Student: The target is the bacterial glycine cleavage system H protein.

Target sequence: MHSEENCRFAKTHEWAHMEGDIATVGISNHAQEEISDIVFVDLPKVGQQVTAGQNCCVIESVKSASEIYAPVSGEVVEVNTALANDPALVNREPHGNGWLFKIKMSAPAEYENLMDLSAYKATLGK

Starting minibinder: SNPPYISERERERILRILRELRGMKHEILRRLAKRMIRKVREVGDRGFLRKIFRNAREAFEKMEDEKARRNVVRKLEEILRIL

This is the structural model for those sequences.
Amino acid sequence: MHSEENCRFAKTHEWAHMEGDIATVGISNHAQEEISDIVFVDLPKVGQQVTAGQNCCVIESVKSASEIYAPVSGEVVEVNTALANDPALVNREPHGNGWLFKIKMSAPAEYENLMDLSAYKATLGK
Amino acid sequence: SNPPYISERERERILRILRELRGMKHEILRRLAKRMIRKVREVGDRGFLRKIFRNAREAFEKMEDEKARRNVVRKLEEILRIL
Repeated sequence: MHSEENCRFAKTHEWAHMEGDIATVGISNHAQEEISDIVFVDLPKVGQQVTAGQNCCVIESVKSASEIYAPVSGEVVEVNTALANDPALVNREPHGNGWLFKIKMSAPAEYENLMDLSAYKATLGK
Repeated sequence: SNPPYISERERERILRILRELRGMKHEILRRLAKRMIRKVREVGDRGFLRKIFRNAREAFEKMEDEKARRNVVRKLEEILRIL
């Protein structure tokens, strides 16, 4: 079960939570606050190969379109189909049911290079 | 109560409203309209579409630009009345 405390974070505000070789990906609470009310999530396709740092998802809000980057490399194996008609779930539960997609990691070491919560919060301190 | 799938007449009415939204001079609304047009062409399920448009209306009711907000919310409500 992913929560803010057991995730790792990219500088671009995505979180990842590893269970075995699968990483669940979402956006941080900070990111959803900055993005504002989400109206559409353009999810990657199941079977899609992604590289860490690659733009693979777009979140549309009443303020802007935000590019979402893969925090780790691998194959997209699941997407959160609930977001198709309830994108605000990302706002309500960014670390819970508002997850975006799952990656079967091809380079698990990339997960260990992500920031823990303490390091991530330090980048927000300003 | 309404049938579970929209008719072709209802689909075309919804698409006409979305094309009006796409014609607005507001980048976010143009992008939204393009995505919604694609959804309406691909999906016939009334409940699914109703939830999409209801969620969009709720989000845009909080838009800061009052004139754009009134325009987009009114068009979304027109669509919801068809659905």

Tutor: All structures and changes in binding here are computed predictions, not measurements.

Student: What does I28R do to the binder?

Tutor: It is disfavored by the calculation. Ile28, in the binder's second helix, grazes the target's Ser61, Val62 and Ser64. With arginine there, the binder cannot be placed reliably, so no new contacts explain the loss. The starting design remains the incumbent, our best so far.

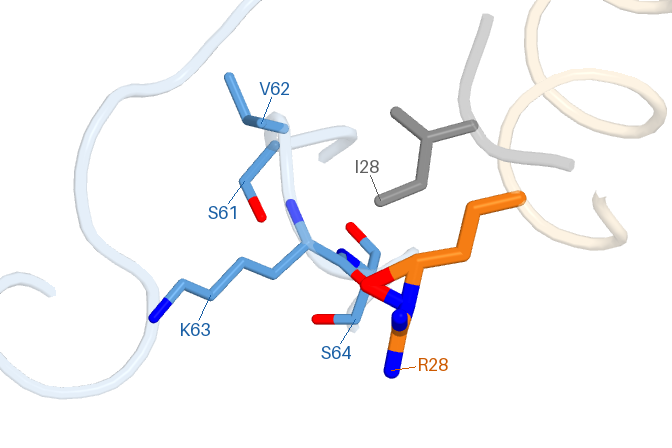
I28R beside the target's Ser61, Val62, Lys63 and Ser64, with the old side chain gray, the new one orange and target residues blue. Throughout, dashed lines are the polar contacts of just the one model drawn; only those that persist from model to model count as bonds in the text.

Student: How about R31N with K51T?

Tutor: Predicted affinity is about the same, so the incumbent stays. Replacing binder Arg31 removes a salt bridge to target Glu60, and in helix 3, Thr51 only brushes target Ala84 and Asn85, whereas lysine rested against Asn85. The pose also shifts. Binder Arg35 trades target Phe40 and Asp42 for Ser64 and the Ser61 backbone, while binder Lys39 pairs with Asp42. Gains may offset losses.

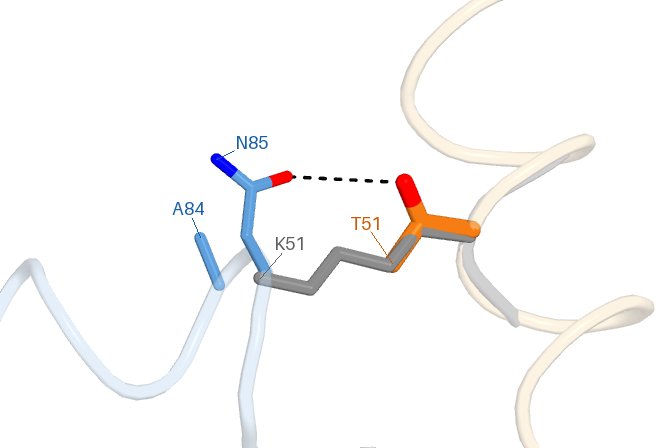
K51T near the target's Ala84 and Asn85, with the old binder laid onto the new pose.

Student: And K51D with I52V?

Tutor: This pair is expected to enhance affinity and becomes the incumbent. Both binder positions still lie against Asn85, in a target helix, and Asp51 adds a hydrogen bond to it. A carboxylate is a good partner for an asparagine amide, though this step cannot divide the credit between the mutations.

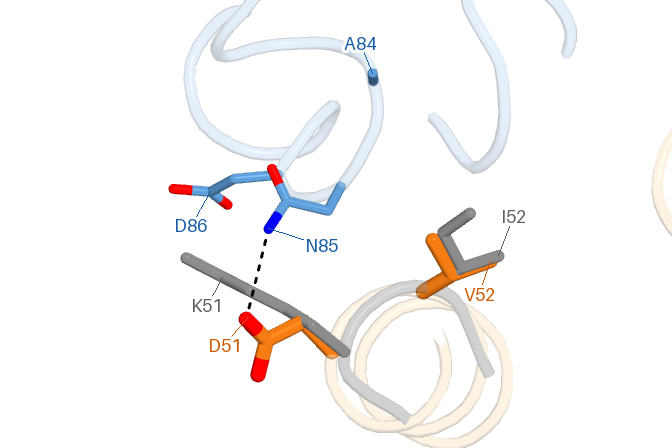
K51D and I52V with the target's Ala84, Asn85 and Asp86.

Student: What comes of L32V?

Tutor: The calculation has no real preference, so it is not kept. In helix 2, Leu32 skims target Val39, while valine fits against both Val39 and Phe40. Nearby, binder Ile28 exchanges target Lys63 for Ser61. The packing seems rearranged without being improved.

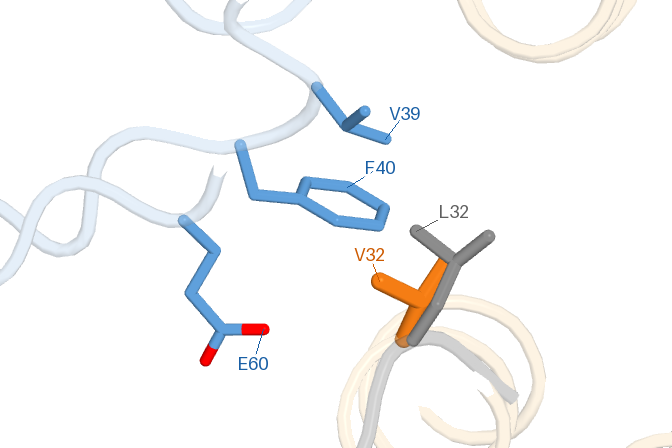
L32V with the target's Val39, Phe40 and Glu60.

Student: What about I28Y?

Tutor: It is strongly disfavored. In the incumbent, Ile28 leans on Val62 and Lys63 in a target loop, and the tyrosine variant has no dependable binding arrangement. A rigid ring may be hard to fit against that loop.

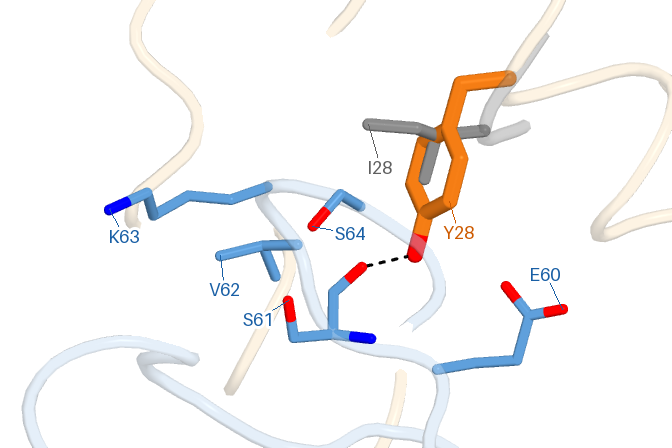
I28Y beside the target's Glu60, Ser61, Val62, Lys63 and Ser64.

Student: How do N55D and M63Y fare together?

Tutor: They are expected to reduce affinity sharply. Binder Asn55, in helix 3, sits against target Pro87, and Met63, in a binder loop, just reaches target Val62. The variant's placement is uncertain. Either the new charge or the bulkier ring could be responsible.

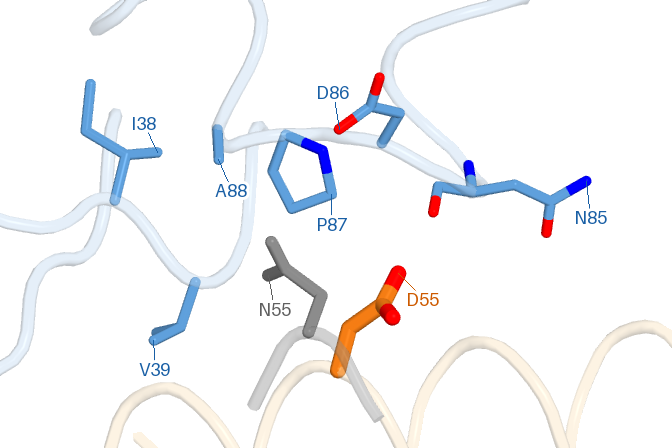
N55D among the target's Ile38, Val39, Asn85, Asp86, Pro87 and Ala88.

Student: And R35F with A59V?

Tutor: The calculation heavily disfavors them and finds no convincing complex. Binder Arg35, in helix 2, lies along target Phe40 and forms salt bridges with Asp42 and Glu60, which phenylalanine cannot do. Binder Ala59, in helix 3, lightly contacts target Asp37, Val39 and Val62. This step alone cannot separate the two effects.

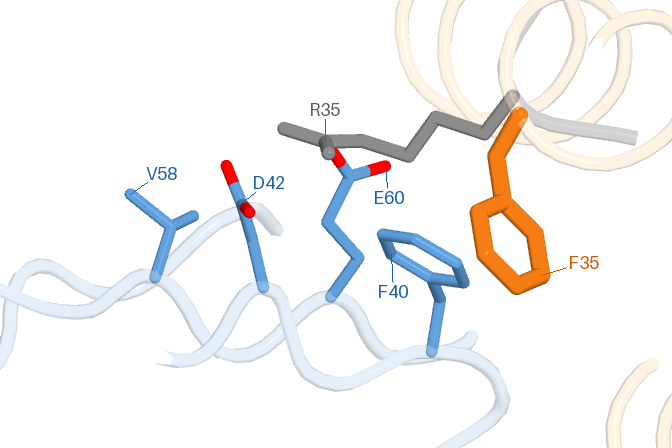
R35F near the target's Phe40, Asp42, Val58 and Glu60, with the variant laid onto the earlier design's pose.

Student: What if A59V comes with K39L?

Tutor: Predicted affinity again falls steeply, with no trustworthy pose. Binder Lys39, in helix 2, rests on target Phe40 in the incumbent. A59V is common to both pairs, so its branched side chain may crowd the target, but K39L could also contribute.

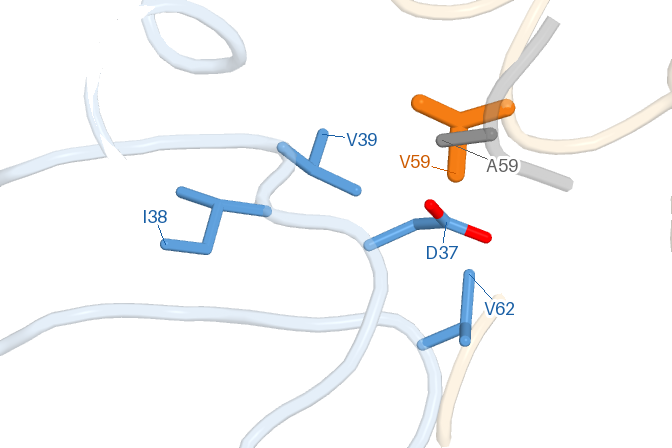
A59V with the target's Asp37, Ile38, Val39 and Val62.

Student: What does A59Y do alone?

Tutor: It is strongly disfavored, and the binder's position becomes unclear. Alanine's light contact with target Asp37, Val39 and Val62 might look like room to grow, but it more likely marks a close approach with no space for a ring.

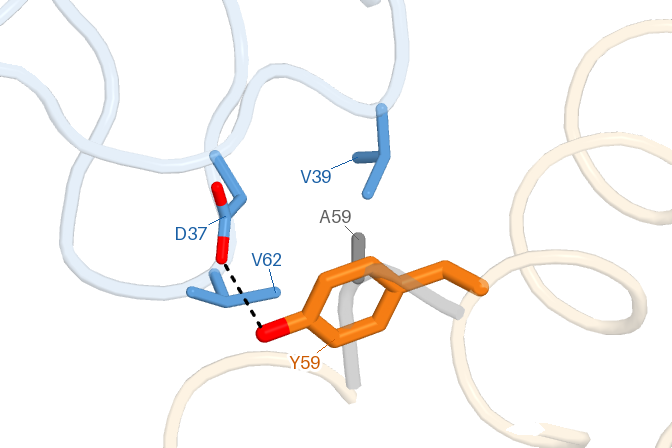
A59Y with the target's Asp37, Val39 and Val62.

Student: And R35F alone?

Tutor: It is expected to reduce affinity greatly, even without A59V, and no reliable complex emerges. Target Asp42 and Glu60 form an acidic patch on the strands. Phenylalanine might suit neighboring Phe40, but probably cannot make up for arginine's two salt bridges.

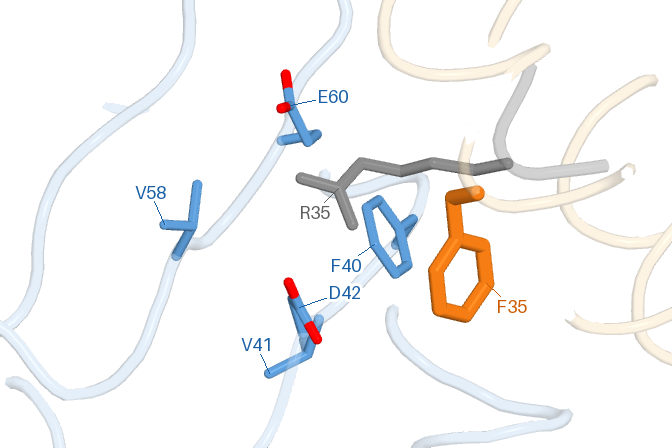
R35F with the target's Phe40, Val41, Asp42, Val58 and Glu60.

Student: How about D51F with N55D?

Tutor: This step is disfavored by a wide margin, and its pose is unresolved. Phenylalanine cannot make Asp51's hydrogen bond to target Asn85, and Asp55 would bring charge where a neutral amide meets target Pro87. Both pairs containing N55D fare badly, which casts suspicion on it without isolating it.

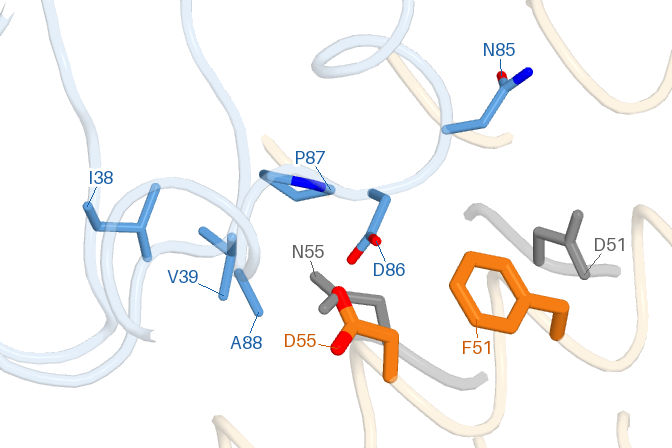
D51F and N55D with the target's Ile38, Val39, Asn85, Asp86, Pro87 and Ala88.

Student: What happens with D51L?

Tutor: It is expected to reduce affinity. Leucine still lies against target Asn85 but loses the hydrogen bond. That suggests the polar interaction matters here, beyond simply filling the space.

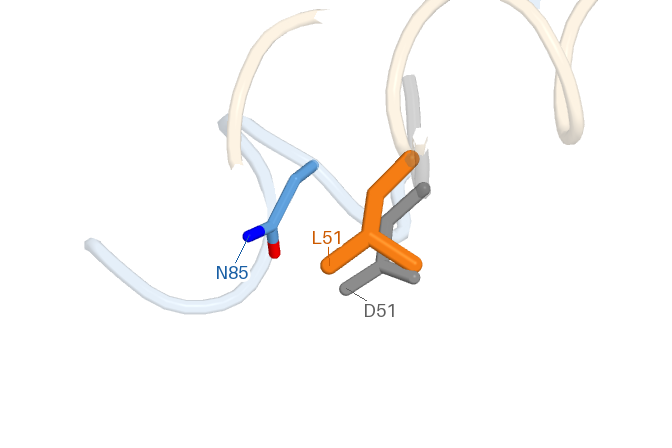
D51L beside the target's Asn85.

Student: And K39M?

Tutor: The calculation favors it, making it the new incumbent. The contacts do not explain why: methionine touches target Phe40 less than lysine did, and binder Phe60 loses its contact with target Val39. An uncharged side chain may be more comfortable beside the aromatic ring, but that is conjecture.

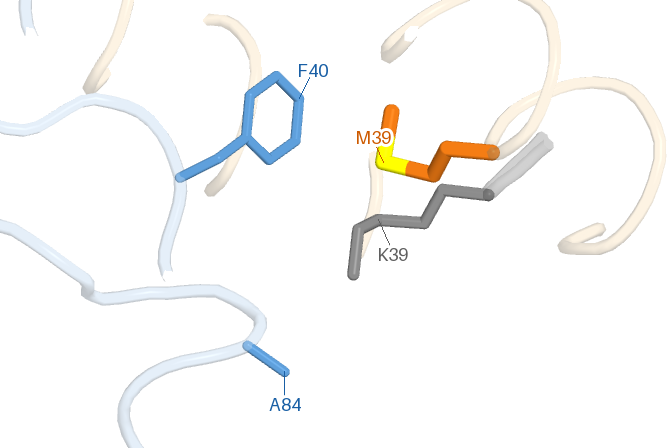
K39M with the target's Phe40 and Ala84.

Student: What is the effect of F48V?

Tutor: It is expected to reduce affinity substantially. Phe48, in binder helix 3, covers target Ala84 and Asn85, whereas valine scarcely reaches Asn85. Binder Met39 gains contact with target Phe40, but apparently this cannot replace the ring's broad surface.

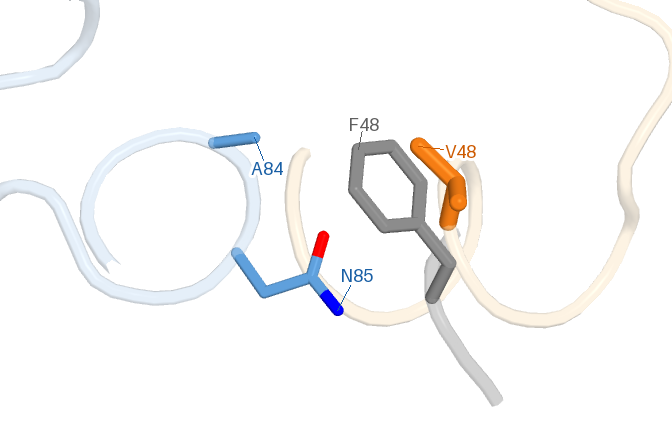
F48V with the target's Ala84 and Asn85.

Student: How does M36F fare?

Tutor: It is strongly favored and joins the incumbent. Both side chains at this helix 2 position meet target Phe40, but a second aromatic ring may fit it more firmly than flexible methionine does. The surroundings adjust too. Binder Arg35, Met39 and Phe60 gain packing against target Asp42, Phe40 and Val39, respectively, while binder Leu32 and Val52 lose touch with Phe40.

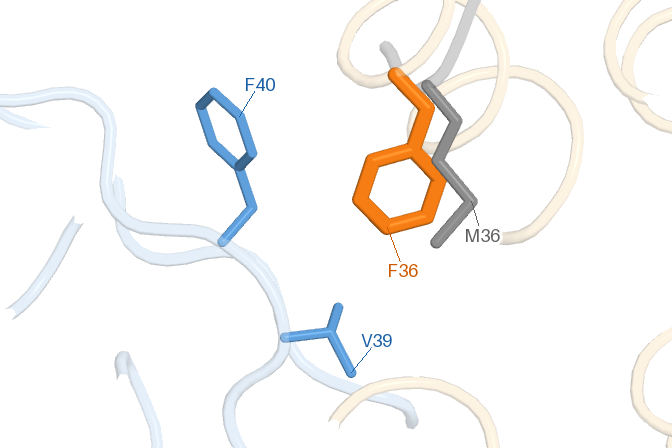
M36F with the target's Val39 and Phe40.

Student: What about L15K with G44P?

Tutor: Expected affinity is essentially unchanged, and neither is kept. Binder position 15 is in helix 1 and position 44 is in a loop. Neither has a lasting contact with the target before or after, which fits the outcome.

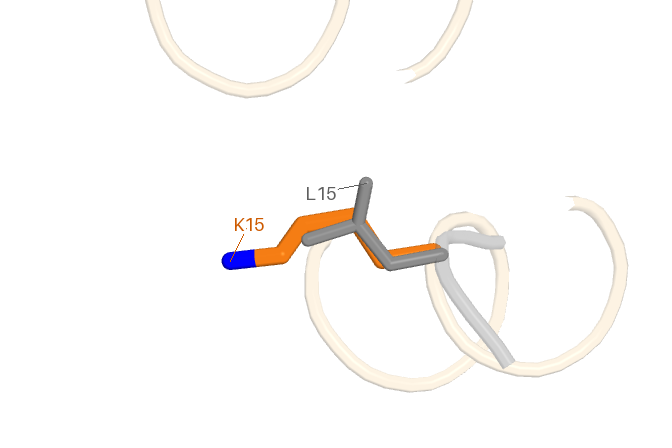
L15K, with no target residue close enough to be drawn.

Student: And I28R together with L32V?

Tutor: The pair is expected to enhance affinity, and both are carried forward. Ile28 contacts target Val62 and Lys63. Arginine keeps those, extends to Ser64 and Ala65, forms a salt bridge with Glu60 and hydrogen-bonds to the Ser61 backbone. Binder Val32 retains leucine's contact with target Val39 but gives up Glu60, and binder Met63 settles against target Val62.

Earlier, I28R alone is disfavored and L32V alone is neutral. Perhaps the smaller valine lets arginine reach Glu60. However, the binder has acquired other mutations since those steps, and they may matter too.

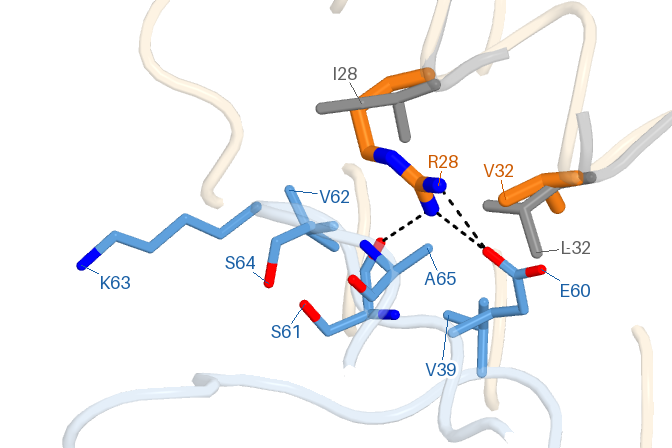
I28R and L32V with the target's Val39, Glu60, Ser61, Val62, Lys63, Ser64 and Ala65.

Student: What does A59L do?

Tutor: It is heavily disfavored, with no credible placement of the binder, so the incumbent stands. Leucine's chemistry should suit target Val39 and Val62, which alanine grazes, so size is the likelier problem, as with tyrosine and possibly valine.

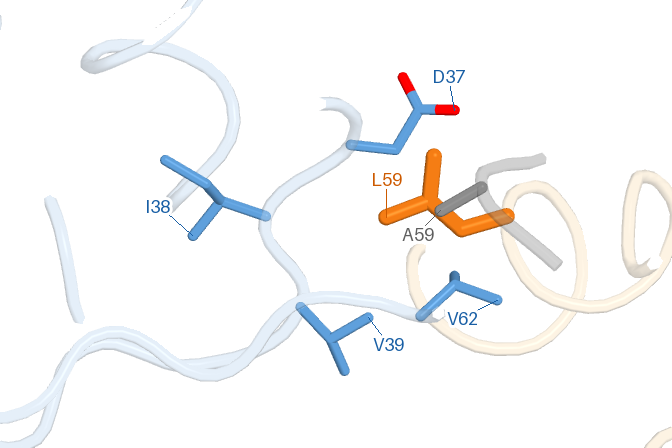
A59L with the target's Asp37, Ile38, Val39 and Val62.

Student: Which design comes out best overall?

Tutor: The one carrying I28R, L32V, M36F, K39M, K51D and I52V. It is strongly favored over the start, and its interface is predicted with confidence.

Final sequence: SNPPYISERERERILRILRELRGMKHERLRRVAKRFIRMVREVGDRGFLRDVFRNAREAFEKMEDEKARRNVVRKLEEILRIL

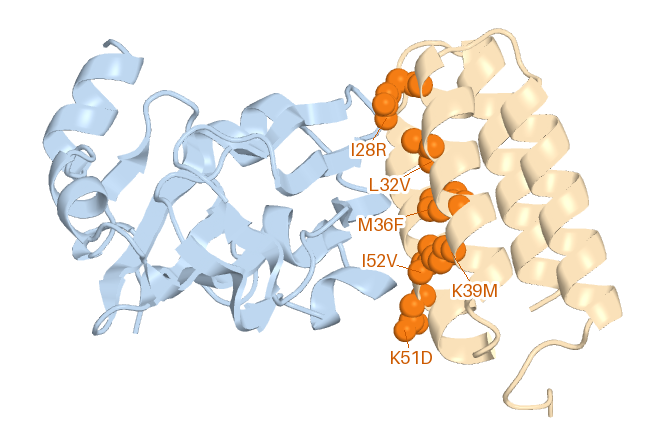
The whole final complex, with the target pale blue, the binder pale orange and side chains that differ from the start as orange spheres.

Student: So what does this target want from a binder?

Tutor: The predictions favor positive charge on helix 2, facing the target's acidic strands. Binder Arg35 bridges target Asp42 and Glu60. Binder Arg31 also pairs with Glu60, though it seems more dispensable, and so does Arg28, which is favored only in the later design alongside Val32.

Beside those charges, they favor hydrophobic cover: binder Phe36 on target Phe40, binder Val32 and Phe60 on target Val39, and binder Phe60 and Met63 on target Val62. Methionine is preferred to lysine at binder position 39.

On helix 3, they favor the large ring of Phe48 against target Ala84 and Asn85, and a hydrogen-bonding partner for Asn85 such as binder Asp51. In the final model, binder Asn55 meets target Pro87 and hydrogen-bonds to the Ile38 backbone, while binder Lys62 pairs with target Asp37.

In the binder, the predictions argue against enlarging Ala59, shrinking Phe48, putting aromatic rings at 28 or 35, or making 51 hydrophobic, and, less certainly, against a negative charge at 55.